Tuning a minibinder against an SMI1-KNR4 protein

A tryptophan sits on a strand of the target, an SMI1-KNR4 cell-wall protein from Burkholderiales, in a site rich in aspartate and glutamate. A 66-residue helical minibinder lies across it.

Target sequence: MPSIRDLAEKHPELLRGDRKETEDRLSAVEKALDVRLPPDVRWLLLECGYGAVHAVSNIQQSIDDTFRFRASAGLDPRYVVLDDKGDAGVVLLDTSDESGPVVWADWRSAGLLHTGTGDSELFKSFSAWVEDRILDLGDE

Starting binder: SRAELRAEVRALVERYPGIVVPSAEHLDPDSEEYRAARLELIRQLREAVPPLPFDFFRRVYRLRRR

Predicted starting complex, target first:
């Protein structure tokens, strides 16, 4: 199974962007949300930033998006919103697992993930989510 | 299949005249403007069409081109 580093080496044009995060900014996100970002998420944002795959839209925006979903939808505190696609769903990072599983769910189901109900797609790790985004861009 | 999904989207757009397909043919597929156009189409489909499974909208989002 390819690591996030392997994916970035193989597809630099898709993963590497112009903007990278800093340790201080990521620590501020972790403190604000009371979570620890999984290692592959942290590595991607520090080393690659925001590439064309759009695996994470804007981790700083995740603070406001996550609080909004916690307050309005009952989102479990272990989740971080990576990308709010509106009517196309919400992409959620499970920070309770160091592999960083990702769920792409209907926004109406974001508070029901703990029950196993609702319509969603599970990616077993963050690298699996990133690989899905790479394959999606290549399927043209 | 993607071809079948594209045909379904075209049929829905034809059936529901309130849907105005955003113009995106001239946009870079990797741009934020293109992404916004894709999301606007999905918003309109979800608003205008009788309830469809969420999986449908997720799959439509995956259609990046054409």
């Amino acid at each position: 199974m390819p690591s996030i580093r392997d994916l970035a080496e193989k597809h630099p044009e898709l993963l590497r962007g112009d903007r990278k995060e800093t340790e201080d900014r990521l620590s501020a996100v972790e403190k604000a949300l009371d979570v620890r970002l999984p290692p592959d998420v942290r590595w991607l944002l520090l080393e690659c930033g925001y590439g064309a795959v759009h695996a994470v839209s804007n981790i700083q925006q995740s603070i406001d998006d996550t609080f909004r979903f916690r307050a309005s939808a009952g989102l479990d505190p272990r989740y971080v919103v990576l990308d709010d696609k509106g009517d196309a769903g919400v992409v959620l990072l499970d920070t309770s697992d160091e592999s960083g599983p990702v769920v792409w769910a209907d926004w109406r189901s974001a508070g029901l993930l703990h029950t196993g109900t609702g319509d969603s797609e599970l990616f077993k790790s963050f690298s699996a989510w990133v690989e899905d985004r790479i394959l999606d861009l290549g399927d043209e | 299949s993607r071809a079948e999904l594209r045909a379904e989207v075209r049929a829905l757009v034809e059936r529901y005249p309130g849907i105005v397909v955003p113009s995106a043919e001239h946009l870079d597929p990797d741009s934020e403007e293109y992404r916004a156009a894709r999301l606007e189409l999905i918003r309109q489909l979800r608003e205008a069409v009788p309830p469809l499974p969420f999986d449908f909208f997720r799959r439509v989002y995956r259609l990046r081109r054409r």

All structures here are computed, and every verdict on binding is a prediction drawn from them, with nothing measured. The tryptophan is target W104, initially touched by binder F54, R58, Y61 and R62. Substitutions are always in the binder, and each mutant is built on and compared with the current lead, the best design so far.

Is A37Y+L39R+I42V predicted to make the binder bind better? All lie in helix 2, where A37 has no lasting contact, L39 rests on target K85, and I42 meets target D87 and A88.

Result: Yes, predicted binding goes up, and this becomes the current lead. R39 and V42 keep the same partners and Y37 finds none, while binder R35 and R46 lose salt bridges to target D83 and D87. The contacts do not explain the gain.

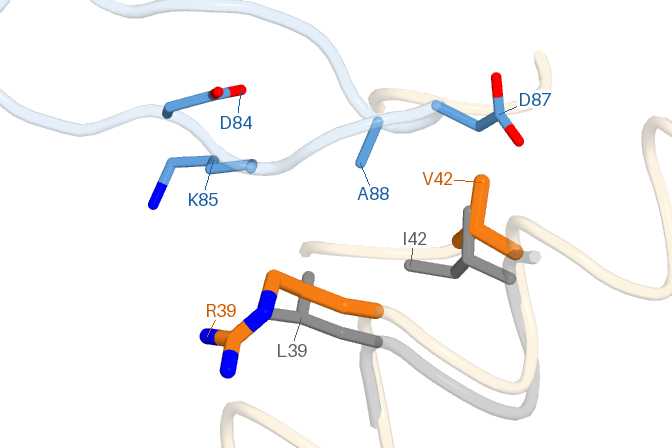
I42V and L39R near target K85, D87 and A88, with old side chains gray, new ones orange and target residues blue. Only one of the repeated predictions is pictured each time, with dashes for its possible hydrogen bonds; the text goes by what most predictions agree on, which may be fewer bonds.

What does P51D+D55S do to computed affinity? Loop residue P51 makes no steady contact, and D55 in helix 3 has a backbone hydrogen bond to target D119.

Result: It raises predicted affinity, and both substitutions are kept. S55 retains the bond, D51 stays clear, and binder R38 gains a salt bridge to target D136. Removing a negative charge beside target D119 may ease repulsion.

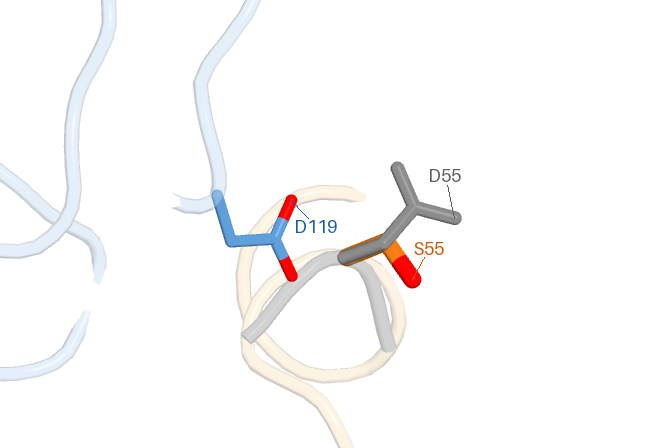
D55S beside target D119.

Does F54K+S55K improve modeled binding? F54 in helix 3 covers target A88, G89, W104, A105, D106 and D119. Like S55, it has a backbone hydrogen bond to that last aspartate.

Result: No, it is predicted to be roughly neutral, so the lead stands. K54 touches only target D106 and D119, near the like charge of target R108, and K55 grazes D119. Extra positive charge on an acidic surface may offset the lost packing.

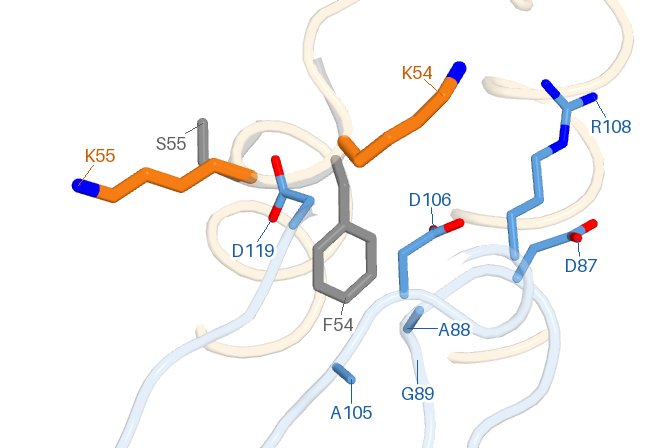
F54K and S55K near target D106, R108 and D119.

Is F54Q+Y61D expected to be a stronger binder, a weaker one, or no different? Besides F54, it replaces Y61 in helix 3, which lies against target K85, A88 and W104 and hydrogen-bonds to the lysine.

Result: A weaker binder, by prediction. Q54 reaches only target D106 and D119, while D61 keeps its neighbors and forms a salt bridge with target K85. That bridge probably cannot repay the loss of both rings.

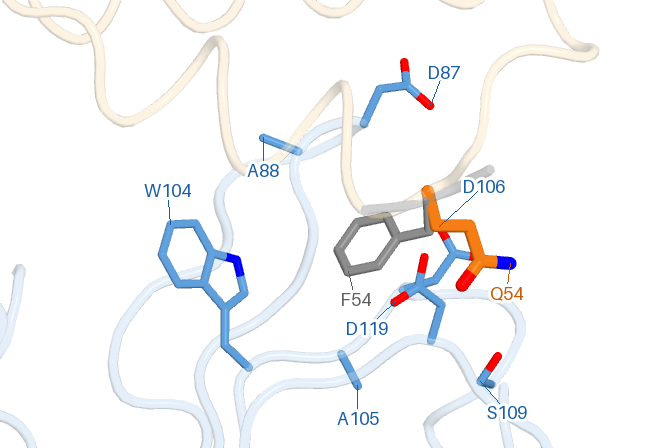
F54Q near target W104, D106 and D119.

Is predicted binding enhanced by S55N+F57Y+R58N? Along helix 3, S55 bonds to target D119, F57 brushes target D87, and R58 lies on target W104 while pairing with target D119 and E121.

Result: No, modeled binding is greatly diminished. N58 still touches the tryptophan but forms no salt bridges, N55 loses the backbone bond, and Y57 remains peripheral. Losing arginine's reach and charge is a likely cause.

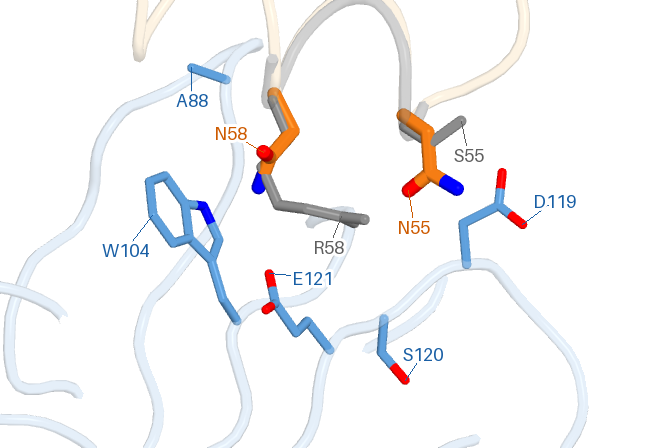
R58N and S55N near target W104, D119 and E121.

Is R46W+F54E+R64H expected to make the binder bind better? R46 in helix 2 bonds to the backbone of target D87 and pairs with target D106. F54 covers the patch around target A88, and loop residue R64 touches target L137 and E140.

Result: No, it is predicted to bind far worse. W46 loses the arginine's polar bonds, and E54 puts negative charge beside target D106 and D119. Either could outweigh the hydrogen bonds H64 gains to target D136.

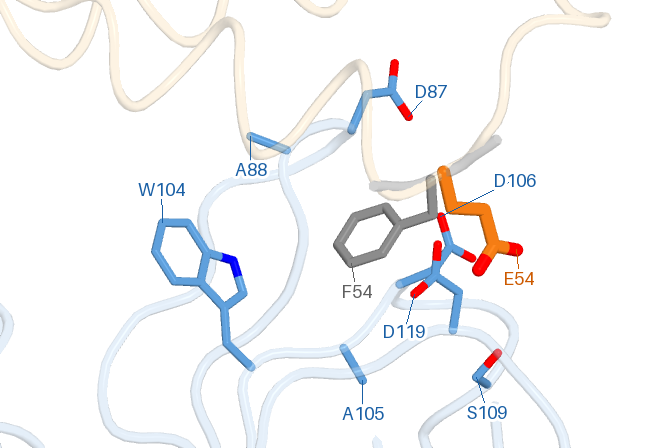
F54E near target A88, D106 and D119.

What does R2V+R35K+R43F do to predicted affinity? R2 in helix 1 pairs with target D139. In helix 2, R35 hydrogen-bonds to target H54, and R43 skims target D87.

Result: It sharply lowers computed affinity. V2 and K35 hold no steady contact, F43 stays marginal, and binder Y61 loses its hydrogen bond to target K85. The outlying arginines may help seat the binder.

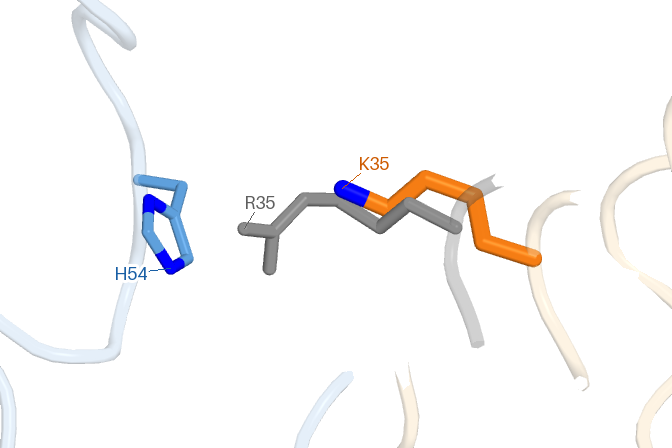
R35K beside target H54.

Does R39D+Y61E improve computed binding? R39 and Y61 both lean on target K85, with the tyrosine also meeting target A88 and W104.

Result: No, it makes predicted binding much worse. E61 forms a salt bridge with target K85, but D39 loses contact. Acids may suit that lysine yet be poorly matched to the negative surface around it.

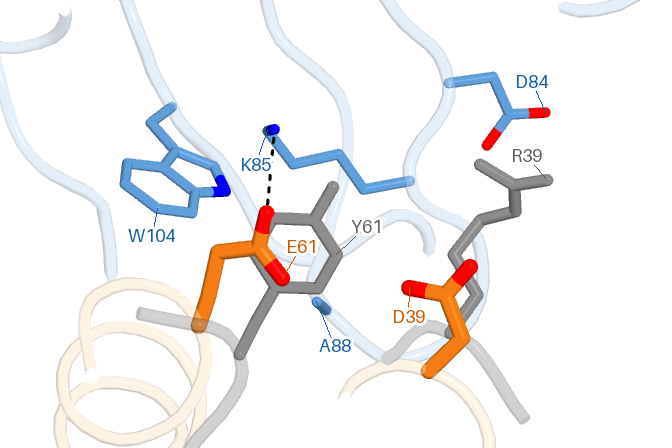
Y61E and R39D near target D84, K85 and W104.

Where do the predictions place F54R+Y61E: stronger, weaker or unchanged? The rings of F54 and Y61 both sit against target A88 and W104.

Result: Weaker, in the model. R54 touches target D106 and D119, close to target R108, and E61 again pairs with target K85. Since the mutant with lysine at 54 is neutral, suspicion falls on Y61E, though it is never tested alone.

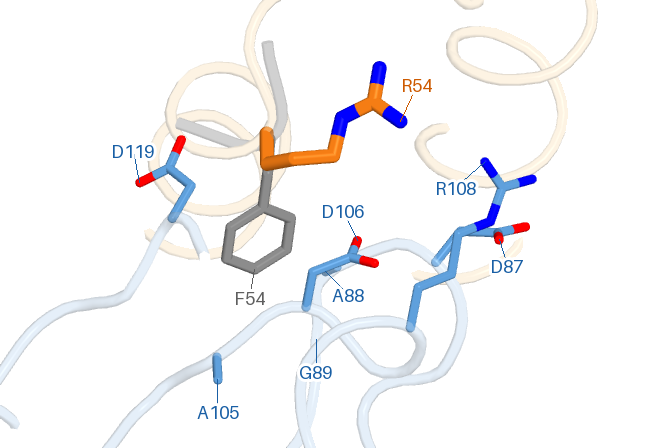
F54R near target D106, R108 and D119.

Is modeled binding enhanced by R2Y+R46E+S55P? R2 and R46 form salt bridges with target D139 and D106 respectively, and S55 bonds to target D119.

Result: No, predicted binding is much diminished. Y2 hardly reaches the target, and E46 faces the like charge of target D87. P55 touches target D119, but binder F54 and R58 lose their bonds to it. Proline, which lacks a backbone NH, may compound the repulsion at 46 by unsettling this network.

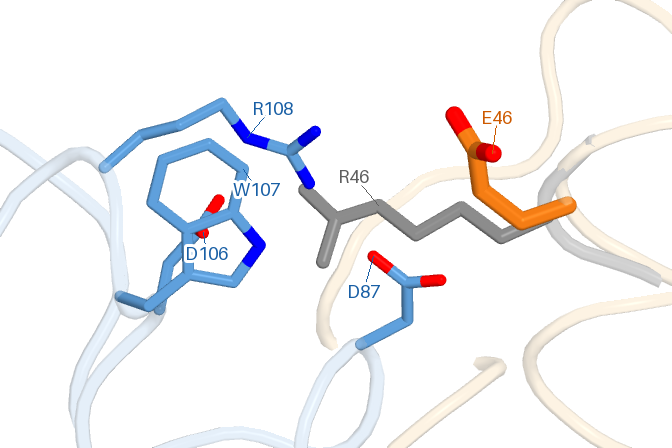
R46E near target D87, D106 and R108.

Is R46K+R64H predicted to make the binder bind better? R46 links target D106 and the backbone of target D87, while R64 rests on target L137 and E140.

Result: No, it is expected to bind worse. K46 still touches target D87 but loses the hydrogen bond and salt bridge. H64 bonds to target D136, which binder R38 releases. Charge alone seems insufficient at 46, although H64 may share the blame.

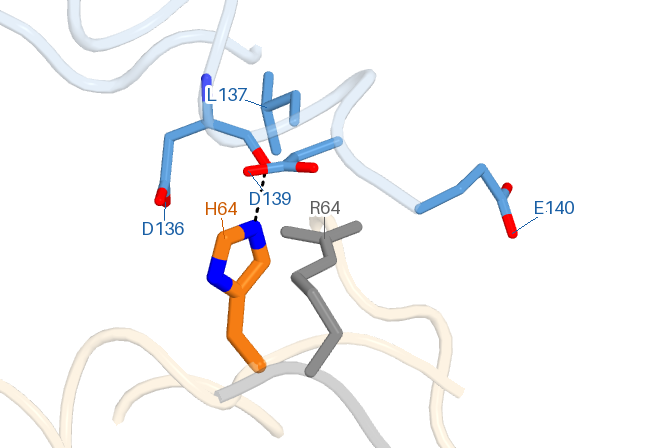
R64H near target D136, L137 and E140.

What does D30P+F54Y do to modeled affinity? Loop residue D30 touches target A52, and F54 spreads over the strand patch containing target A88, G89 and A105.

Result: It raises predicted affinity, and this becomes the current lead. Y54 keeps most of the packing and hydrogen-bonds to the backbone of target A88, though it gives up target W104 and the backbone bond to target D119. P30 adds contact with target L137, and binder R64 bonds to the backbone of target L135. The new hydroxyl, the proline or both could be responsible.

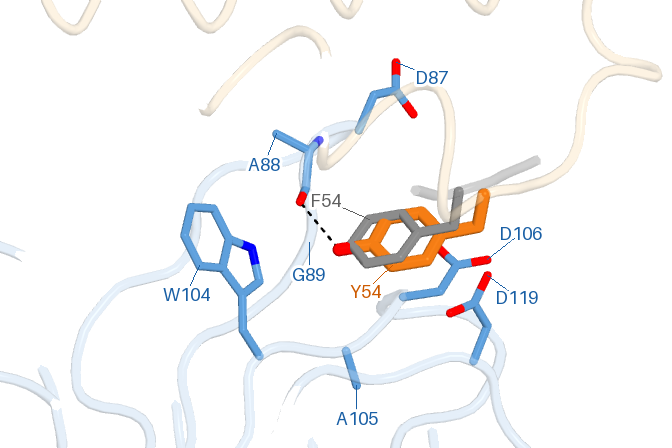
F54Y near target A88, G89 and A105.

Does F57T+R66Y improve predicted binding? F57 only grazes target D87, and terminal R66 only brushes target D139 and E140.

Result: No, it makes modeled binding far worse. T57 stays marginal, Y66 has no steady partner, and binder P30 and R64 lose contacts around target L135 to L137. Direct contacts explain little here, but the old residues may support the binder's shape or overall charge.

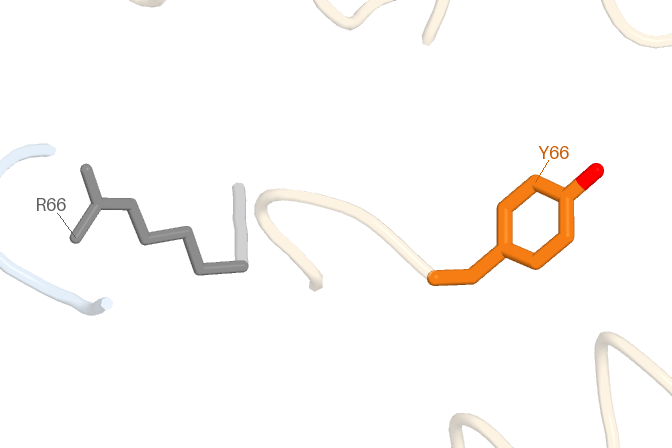
R66Y with the old binder laid onto the new pose, and no target residue near enough to draw.

Is V42L+R46E+R64P expected to be stronger, weaker or unchanged? V42 sits on target D87 and A88, R46 holds target D87 and D106, and R64 engages target L135, D136 and E140.

Result: Far weaker, by prediction. The binder cannot be placed reliably, so its new contacts are unknown. Charge reversal at 46 is again a plausible contributor.

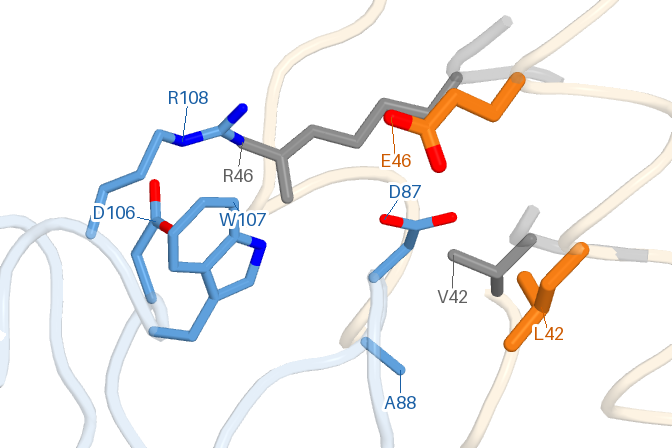
R46E and V42L near target D87, A88 and D106.

Is predicted binding enhanced by R35M+Y61F+R62K? R35 touches target H54, and Y61 hydrogen-bonds to target K85. R62 in helix 3 lies on target W104 and pairs with target E121 and D132.

Result: No, computed binding is greatly diminished. Each new side chain keeps its packing partners, but F61 lacks the hydrogen bond and K62 no longer reaches target D132. These polar links probably matter, though their effects cannot be separated.

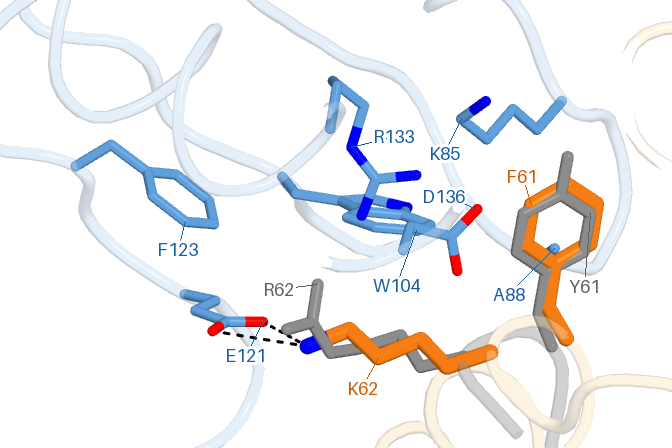
R62K and Y61F near target K85, W104 and E121.

Is R6G+R39D+R46N expected to make the binder bind better? R6 in helix 1 pairs with target E140, R39 rests on target K85, and R46 holds target D87 and D106.

Result: No, it is predicted to bind far worse, and no dependable arrangement of the complex emerges. Stripping these arginines probably weakens attraction to the acidic site, and glycine may loosen helix 1.

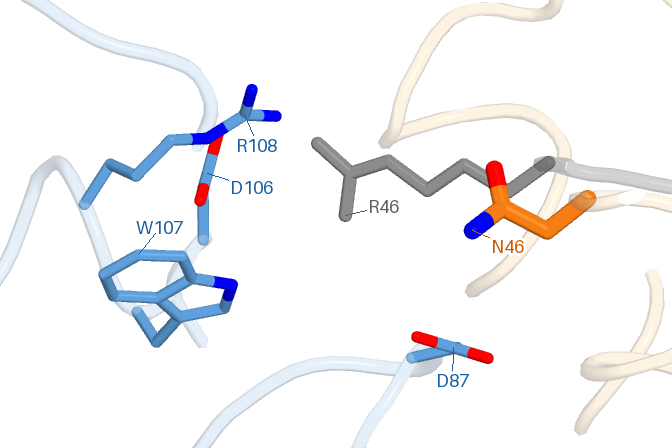
R46N near target D87, D106 and R108.

The best design carries D30P+A37Y+L39R+I42V+P51D+F54Y+D55S. It is predicted to bind far better than the start, with a confidently modeled interface.

Final binder: SRAELRAEVRALVERYPGIVVPSAEHLDPPSEEYRAYRRELVRQLREAVPDLPYSFFRRVYRLRRR

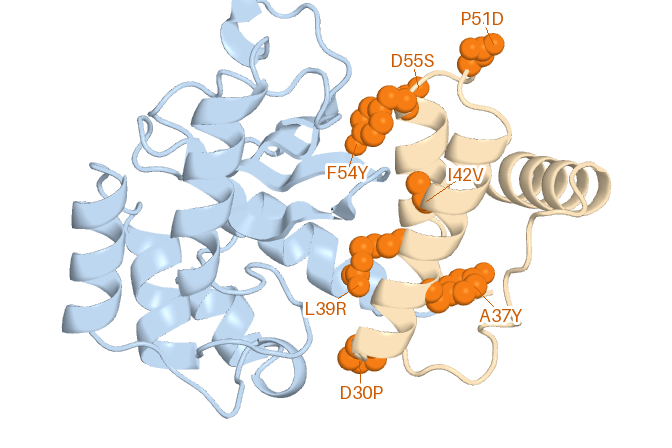
The final complex, with the target pale blue, the binder pale orange and side chains changed from the start as orange spheres.

What does this target want from a binder? The predictions favor long, positive side chains facing its acids: R46 for target D106 and the D87 backbone, R58 for target D119 and E121, and R62 for target E121 and D132. Around the edge, binder R2, R6, R38 and R64 pair with target D136 or E140, and R35 meets target H54.

They also favor tyrosine at 54, bonding to the backbone of target A88, and at 61, lying on target W104 and bonding to target K85, although one mutant tolerates lysine at 54. Serine at 55, valine at 42 and proline at 30 accompany predicted gains, but none is tested alone.

The predictions argue against acids at binder positions 39, 46, 54 and 61, and against shortening the interface arginines, even to lysine. They also advise care with F57 and R66, where slight contact with the target does not mean freedom to change.